Researcher: How does a binder grip a site where prolines and aromatic rings lie among acidic side chains, with loop backbone alongside? That is the problem on this DUF2249 domain-containing protein from a Gammaproteobacteria bacterium.

The target is: MLDEKFFDASEMEPPAPFEQALSLLAELRPGEYLRMAHRMIPWPLLEYCQQRNLEHRVQSGETAKYDILFWYKQDTDRISHLFRGEP

The starting design, a 90-residue minibinder, is: MSDYEELDRLYKKIAKAKTKYGFLKWSYKFLQKLGEVSYRSPELKEIRKKIFPIWLGLDLGKLSKKERKEYQKKLKKLAKKAVKILKEIE

Co-folded model of the target and the binder:
Amino acid sequence: MLDEKFFDASEMEPPAPFEQALSLLAELRPGEYLRMAHRMIPWPLLEYCQQRNLEHRVQSGETAKYDILFWYKQDTDRISHLFRGEP
Amino acid sequence: MSDYEELDRLYKKIAKAKTKYGFLKWSYKFLQKLGEVSYRSPELKEIRKKIFPIWLGLDLGKLSKKERKEYQKKLKKLAKKAVKILKEIE
Repeated sequence: MLDEKFFDASEMEPPAPFEQALSLLAELRPGEYLRMAHRMIPWPLLEYCQQRNLEHRVQSGETAKYDILFWYKQDTDRISHLFRGEP
Repeated sequence: MSDYEELDRLYKKIAKAKTKYGFLKWSYKFLQKLGEVSYRSPELKEIRKKIFPIWLGLDLGKLSKKERKEYQKKLKKLAKKAVKILKEIE
């Protein structure tokens, strides 16, 4: 079972949510995933992740409009049960 | 408001920014909108790819005052080009 790291960015102003997300992702390990609650799709953060060994998924959020999941590719077959409809 | 009009509005906010923090805020929002529309053109994708590392340098880099001004100038030039491209394809 993957461990969740949670971050609510929904009321933050840039660049703060980007900077905090980077800090959390730097500490993220295999066996963990980051769930980021947000009101907007964080395209700059997604581009950052494309240049690294991190997978992401944008989906409908539990509390904010979006949840953005980040995980290591090796954990992909262990995370799919958390997927929801894409917006 | 059209995608072009929104991107242009954000560009104008960047061009008018008077503080380091204001420049970072508006250019981040510009990158978010550019990300949303860049699927429409390979040229927009290329500009996004060029702007992003410049923005990272402004946010996280230890830039001298001269380097920061140069980065800001480059970002503004690229942002203006992206707005022009979107106007032409909208």

Modeller: Rings generally suit nonpolar partners, acids suit positive charges, and backbone needs well-placed hydrogen bonds. Binder helices 2 and 3 face the site. All structures and binding effects here are computed predictions, not experimental findings.

Researcher: What does Y21→R do, in binder helix 2?

Modeller: Predicted binding is about the same. Tyrosine rests against target P15; arginine keeps that contact and forms a salt bridge to target E19. Binder L24 also picks up target P15, and binder L56 target Y48. The contacts don't explain why these additions bring no gain. The starting design remains the incumbent, the best so far.

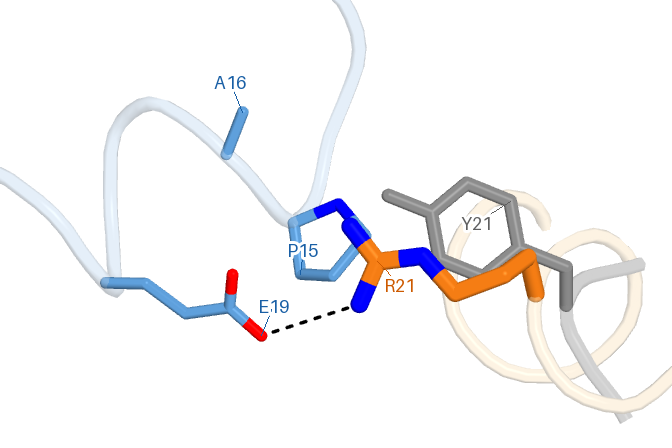
Y21→R beside target P15, A16 and E19, with the old side chain gray, the new one orange and target residues blue. Each close-up shows one of several predicted models, with close polar atoms joined by dashes; the text counts only contacts that most of the models share.

Researcher: And F52→R, in helix 3?

Modeller: Predicted affinity falls sharply, and the variant has no reliable placement on the target. The phenylalanine lies against target F18, P44, E47 and Y48. Arginine could in principle pair with E47, but probably cannot replace a ring on this mostly nonpolar patch.

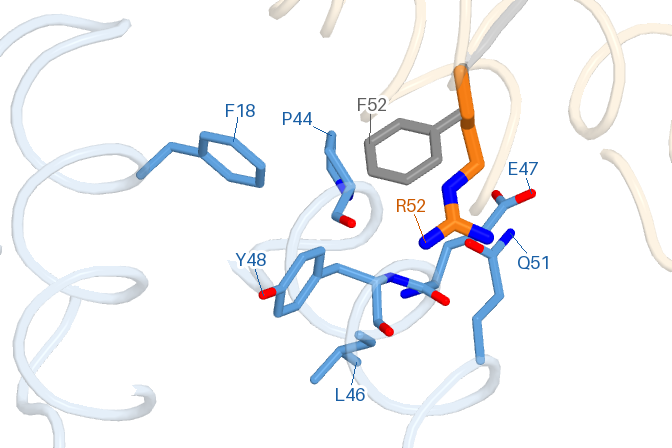
F52→R overlaid on the incumbent's pose, with target F18, P44, E47 and Y48.

Researcher: What about R48→K, on the same helix?

Modeller: It ranks far lower, with no dependable binding pose. Binder R48 makes a salt bridge with target E47. Lysine keeps the charge, so the reach and flat, multi-donor tip of arginine may be what matters.

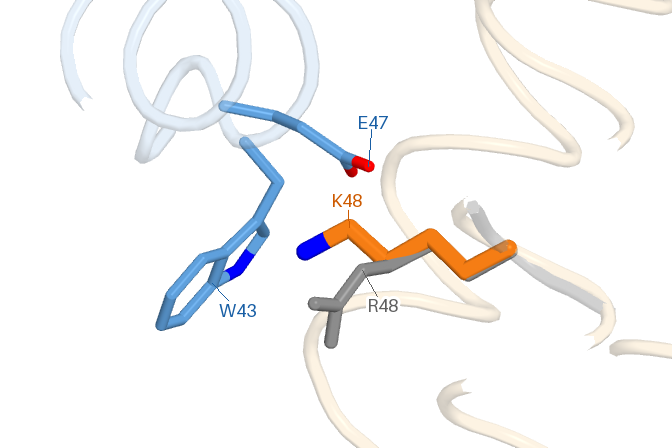
R48→K overlaid on the incumbent's pose, with target W43 and E47.

Researcher: Suppose L31→R in helix 2 comes with R48→Q.

Modeller: Predicted binding is much weaker, and the complex is uncertain. A charge replaces the leucine that touches target P44, while the partner of target E47 becomes neutral. Either could be costly.

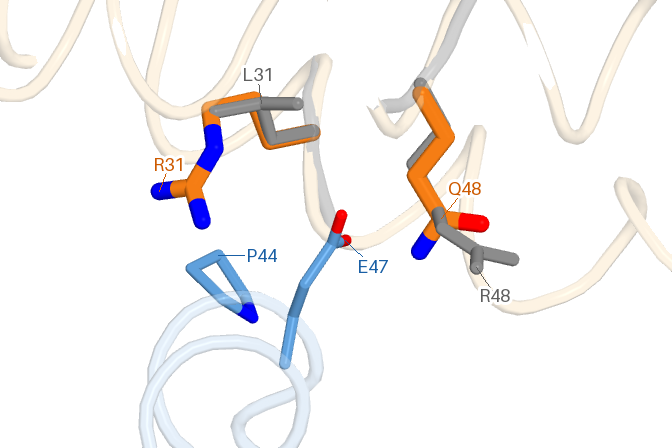
L31→R and R48→Q overlaid on the incumbent's pose, with target P44 and E47.

Researcher: How does Q32→N fare, in helix 2?

Modeller: Predicted affinity rises greatly. Glutamine touches target M40 and P44 and hydrogen-bonds to the backbone of target I41. Asparagine gives up M40, keeps the others, and both packs against target W43 and bonds to its backbone. Being one carbon shorter, it seems to hold its amide just where the target's loop enters a helix. This variant becomes the incumbent.

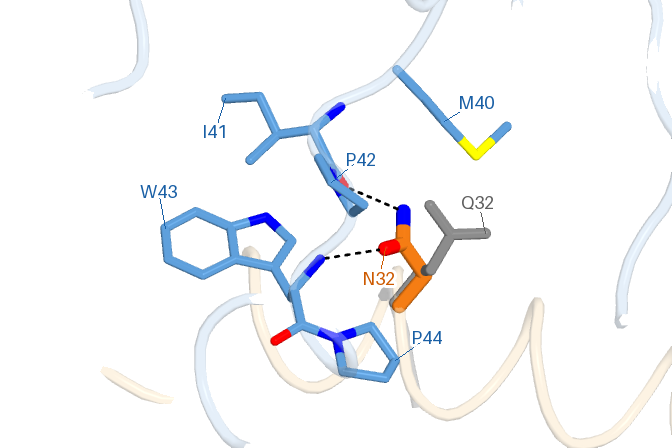
Q32→N with target M40, I41, P42, W43 and P44.

Researcher: What happens next door, with K33→I?

Modeller: Predicted binding is weaker. Neither side chain makes lasting contact with the target. Binder E36 gains a hydrogen bond to target W43, while binder Y21 loses the incumbent's bond to the backbone of target P14. The effect looks indirect, and the edit is dropped.

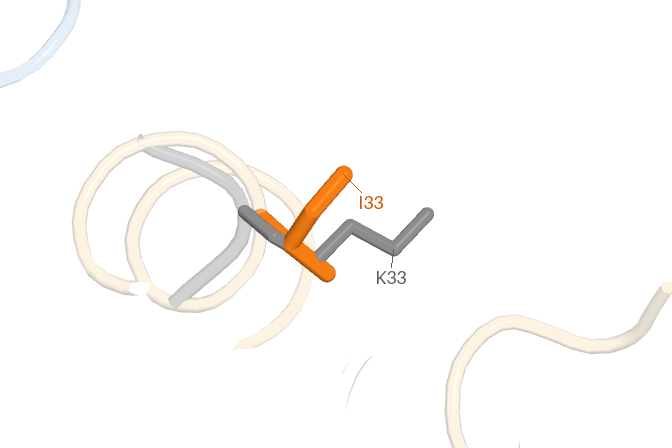
K33→I, with no target residue near enough to draw.

Researcher: Take Y21→V together with D59→G in helix 3.

Modeller: The pair ranks much lower and yields no trustworthy pose. Valine lacks the hydroxyl with which tyrosine can bond to the backbone of target P14. Glycine removes an acid close to target E19, which might ease repulsion, but also removes packing there and tends to loosen helices. Their separate effects are unknown.

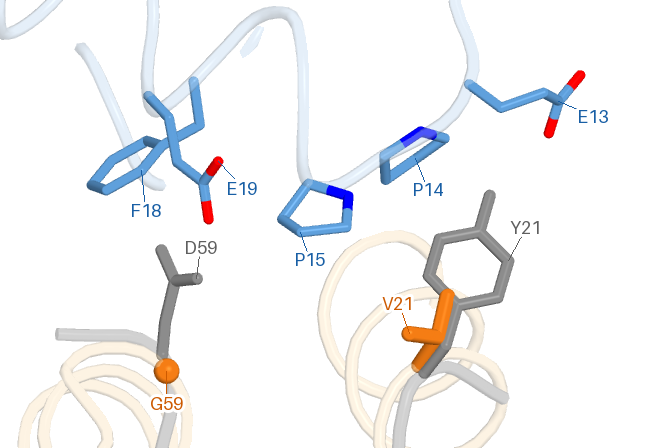
Y21→V and D59→G overlaid on the incumbent's pose, with target P14, P15 and E19.

Researcher: What of K18→G in a loop, N32→Q, and G57→A in helix 3?

Modeller: Predicted affinity is far lower. Binder positions 18 and 57 have no stable target contact before or after. Glutamine returns to target M40 and keeps the I41 backbone bond, but loses the asparagine's hold on W43 and P44. Binder L56 gains target Y48. Given the earlier single edit at 32, that reversal is the likeliest cause.

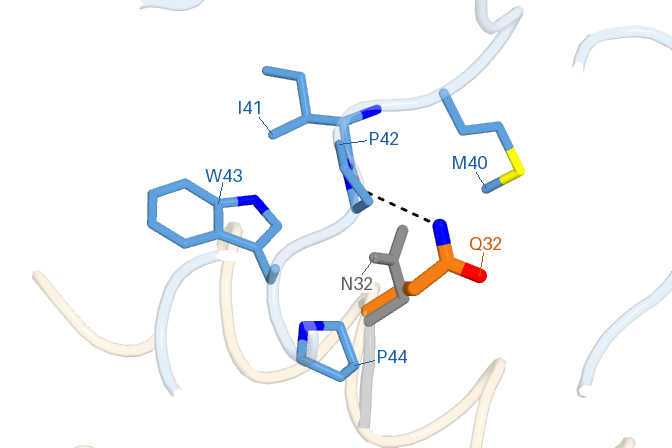
N32→Q with target M40, I41, W43 and P44.

Researcher: And K29→R in helix 2, with W55→V and L60→S in helix 3?

Modeller: Together they are predicted to diminish binding severely, leaving the pose unresolved. Binder K29 pairs with target E13 and touches P14, binder W55 covers target P15 and F18, and binder L60 only grazes target L22. Losing the broad tryptophan ring is a plausible cause, though it isn't isolated.

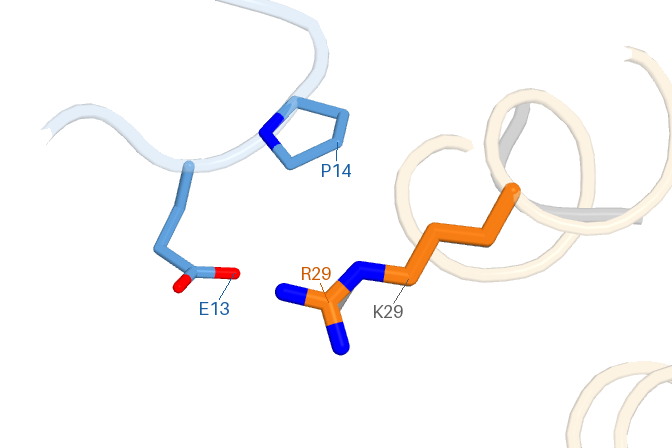
K29→R overlaid on the incumbent's pose, with target E13 and P14.

Researcher: What does F52→V give?

Modeller: Much weaker predicted binding, without a credible pose. In the incumbent, this ring meets target P44, E47 and Y48. Valine is nonpolar but short. Taken with the arginine result, that suggests the position needs a broad nonpolar face.

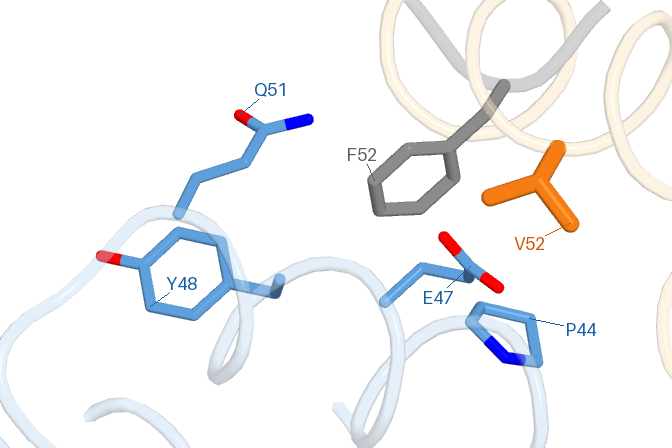
F52→V with target P44, E47, Y48 and Q51.

Researcher: How about Y28→M and N32→M, both in helix 2?

Modeller: Predicted affinity falls steeply, and the binder's placement is doubtful. Binder Y28 spans target P14, F18 and P44, and flat rings generally stack well on prolines. Methionine offers neither that ring nor, at 32, an amide for backbone bonds. Both losses may contribute.

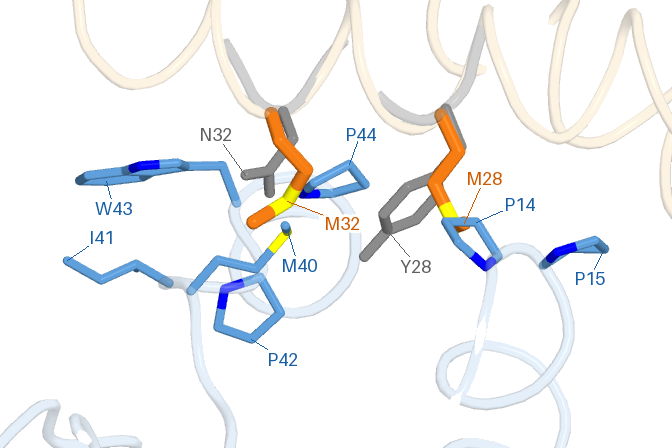
Y28→M and N32→M overlaid on the incumbent's pose, with target P14, I41, W43 and P44.

Researcher: What is the effect of L56→E, in helix 3?

Modeller: The variant ranks far lower. Leucine packs against target F18; glutamate instead forms a salt bridge with the target's R52, and binder N32 stops packing against target W43. The new ion pair apparently cannot repay the lost nonpolar contact.

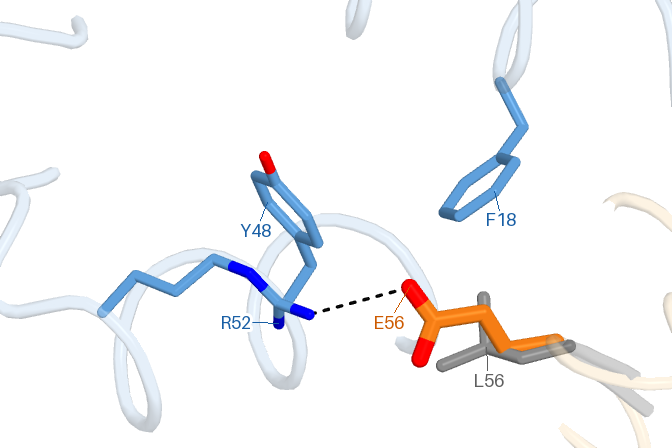
L56→E with target F18, Y48 and R52.

Researcher: And N32→Q paired with D59→E?

Modeller: Predicted binding is far weaker, with no settled pose. Each side chain grows by one carbon. That presumably spoils the amide's fit at target I41 and W43, while 59 still presents an acid near target E19. The effect of D59→E alone is unknown.

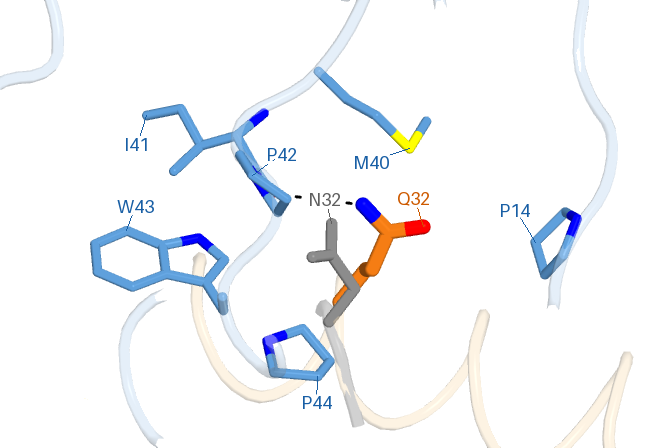
N32→Q with target M40, I41, W43 and P44.

Researcher: Consider K29→E with L60→F.

Modeller: Predicted affinity is much lower, and no convincing complex emerges. The lysine's salt bridge to target E13 would give way to acid facing acid. Phenylalanine also adds bulk where leucine just brushes target L22. Repulsion is a reasonable guess, but the edits aren't separated.

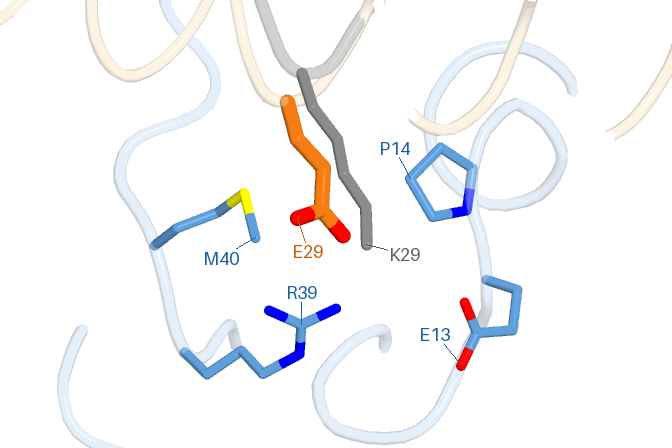
K29→E with target E13, P14, R39 and M40.

Researcher: What follows from Y28→Q, L31→M and R48→I?

Modeller: The combination is predicted to diminish binding greatly, and its pose is unreliable. It removes the ring over target P14, F18 and P44, alters the leucine beside P44, and takes away the charge facing E47. No single edit can be blamed.

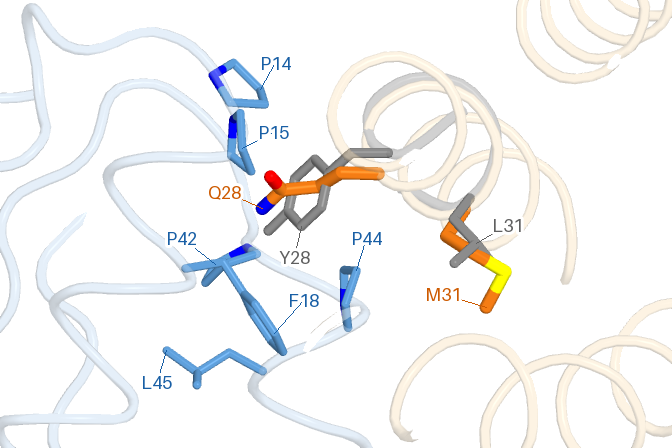
Y28→Q and L31→M with target P14, F18 and P44.

Researcher: What if Y21→R comes with G35→S, in helix 2?

Modeller: Predicted binding is stronger. Arginine keeps the contact with target P15 and trades the P14 backbone bond for a salt bridge to E19. Glycine hardly reaches target W43, whereas serine packs against it. Y21→R alone made no difference on the starting design, so serine may be helping, but it is never tested alone. Both edits enter the incumbent.

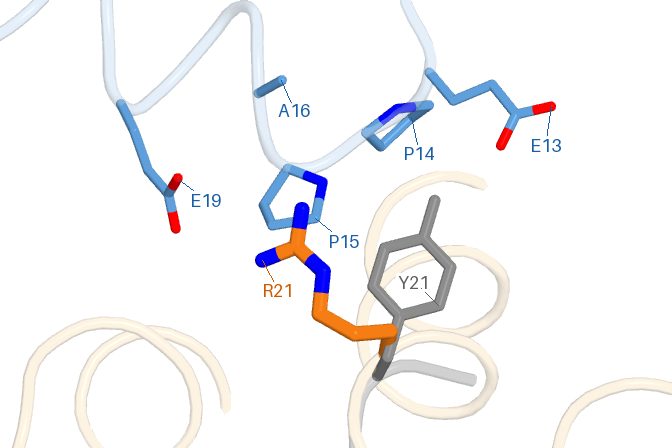
Y21→R with target P14, P15 and E19.

Researcher: And K33→I, with K45→M in helix 3 and Y71→K in helix 4?

Modeller: Predicted affinity rises. None of these positions holds a target contact before or after. Binder E36 gains a hydrogen bond to target W43, but that also appeared with K33→I alone, which ranked lower. The contacts therefore don't explain the gain. All three edits are carried forward.

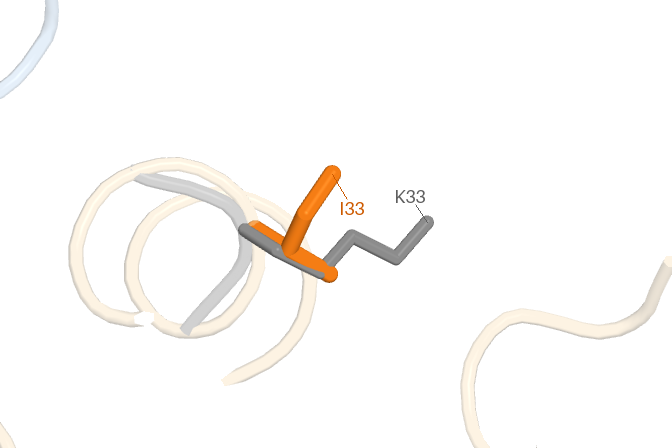
K33→I, with no target residue within drawing range.

Researcher: How does V83→A do, in helix 4?

Modeller: Predicted affinity is essentially unchanged. Neither valine nor alanine has a lasting target contact, which fits that result. The incumbent stays.

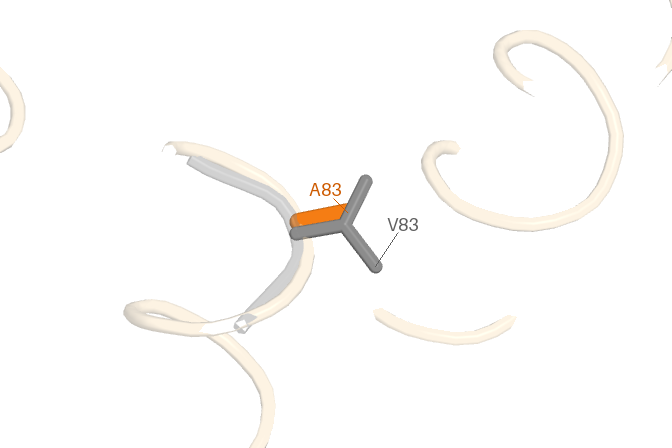
V83→A, with no target residue close enough to show.

Researcher: Which design is best overall?

Modeller: The one carrying Y21→R, Q32→N, K33→I, G35→S, K45→M and Y71→K. Its predicted binding is far stronger than the starting design's, and its interface is modelled with confidence.

Its sequence is: MSDYEELDRLYKKIAKAKTKRGFLKWSYKFLNILSEVSYRSPELMEIRKKIFPIWLGLDLGKLSKKERKEKQKKLKKLAKKAVKILKEIE

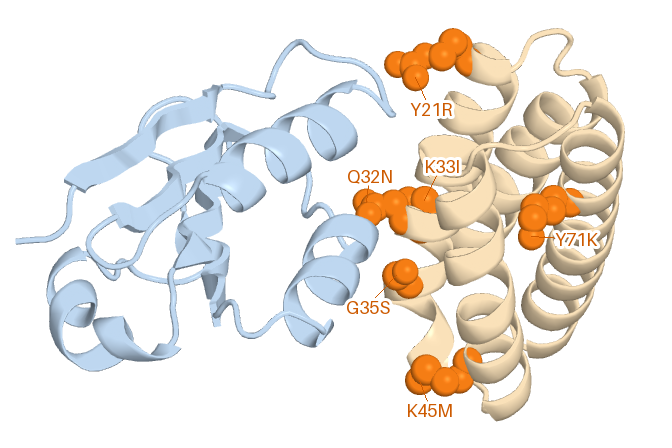
The whole final complex, with the target pale blue, the binder pale orange and side chains that differ from the start as orange spheres.

Researcher: So what does this target want from a binder?

Modeller: The predictions favor rings and nonpolar side chains over its prolines and aromatics. Binder F52 covers target P44 and Y48, and binder L56 meets target F18 and Y48. Binder Y28, L31 and W55 complete the cover on target P14, P15, F18 and P44, although they are only changed alongside other edits.

They also favor precise polar contacts: asparagine at binder 32 for the backbone of target I41 and W43, and arginine at binder 48 for target E47. With less direct support, binder K29 and R21 suit target E13 and E19, and binder S35 and E36 suit target W43.

The changes to avoid, on these predictions, are lengthening the amide at binder 32, swapping R48 even for lysine, shrinking or charging F52, and trading the packing of L56 for a salt bridge.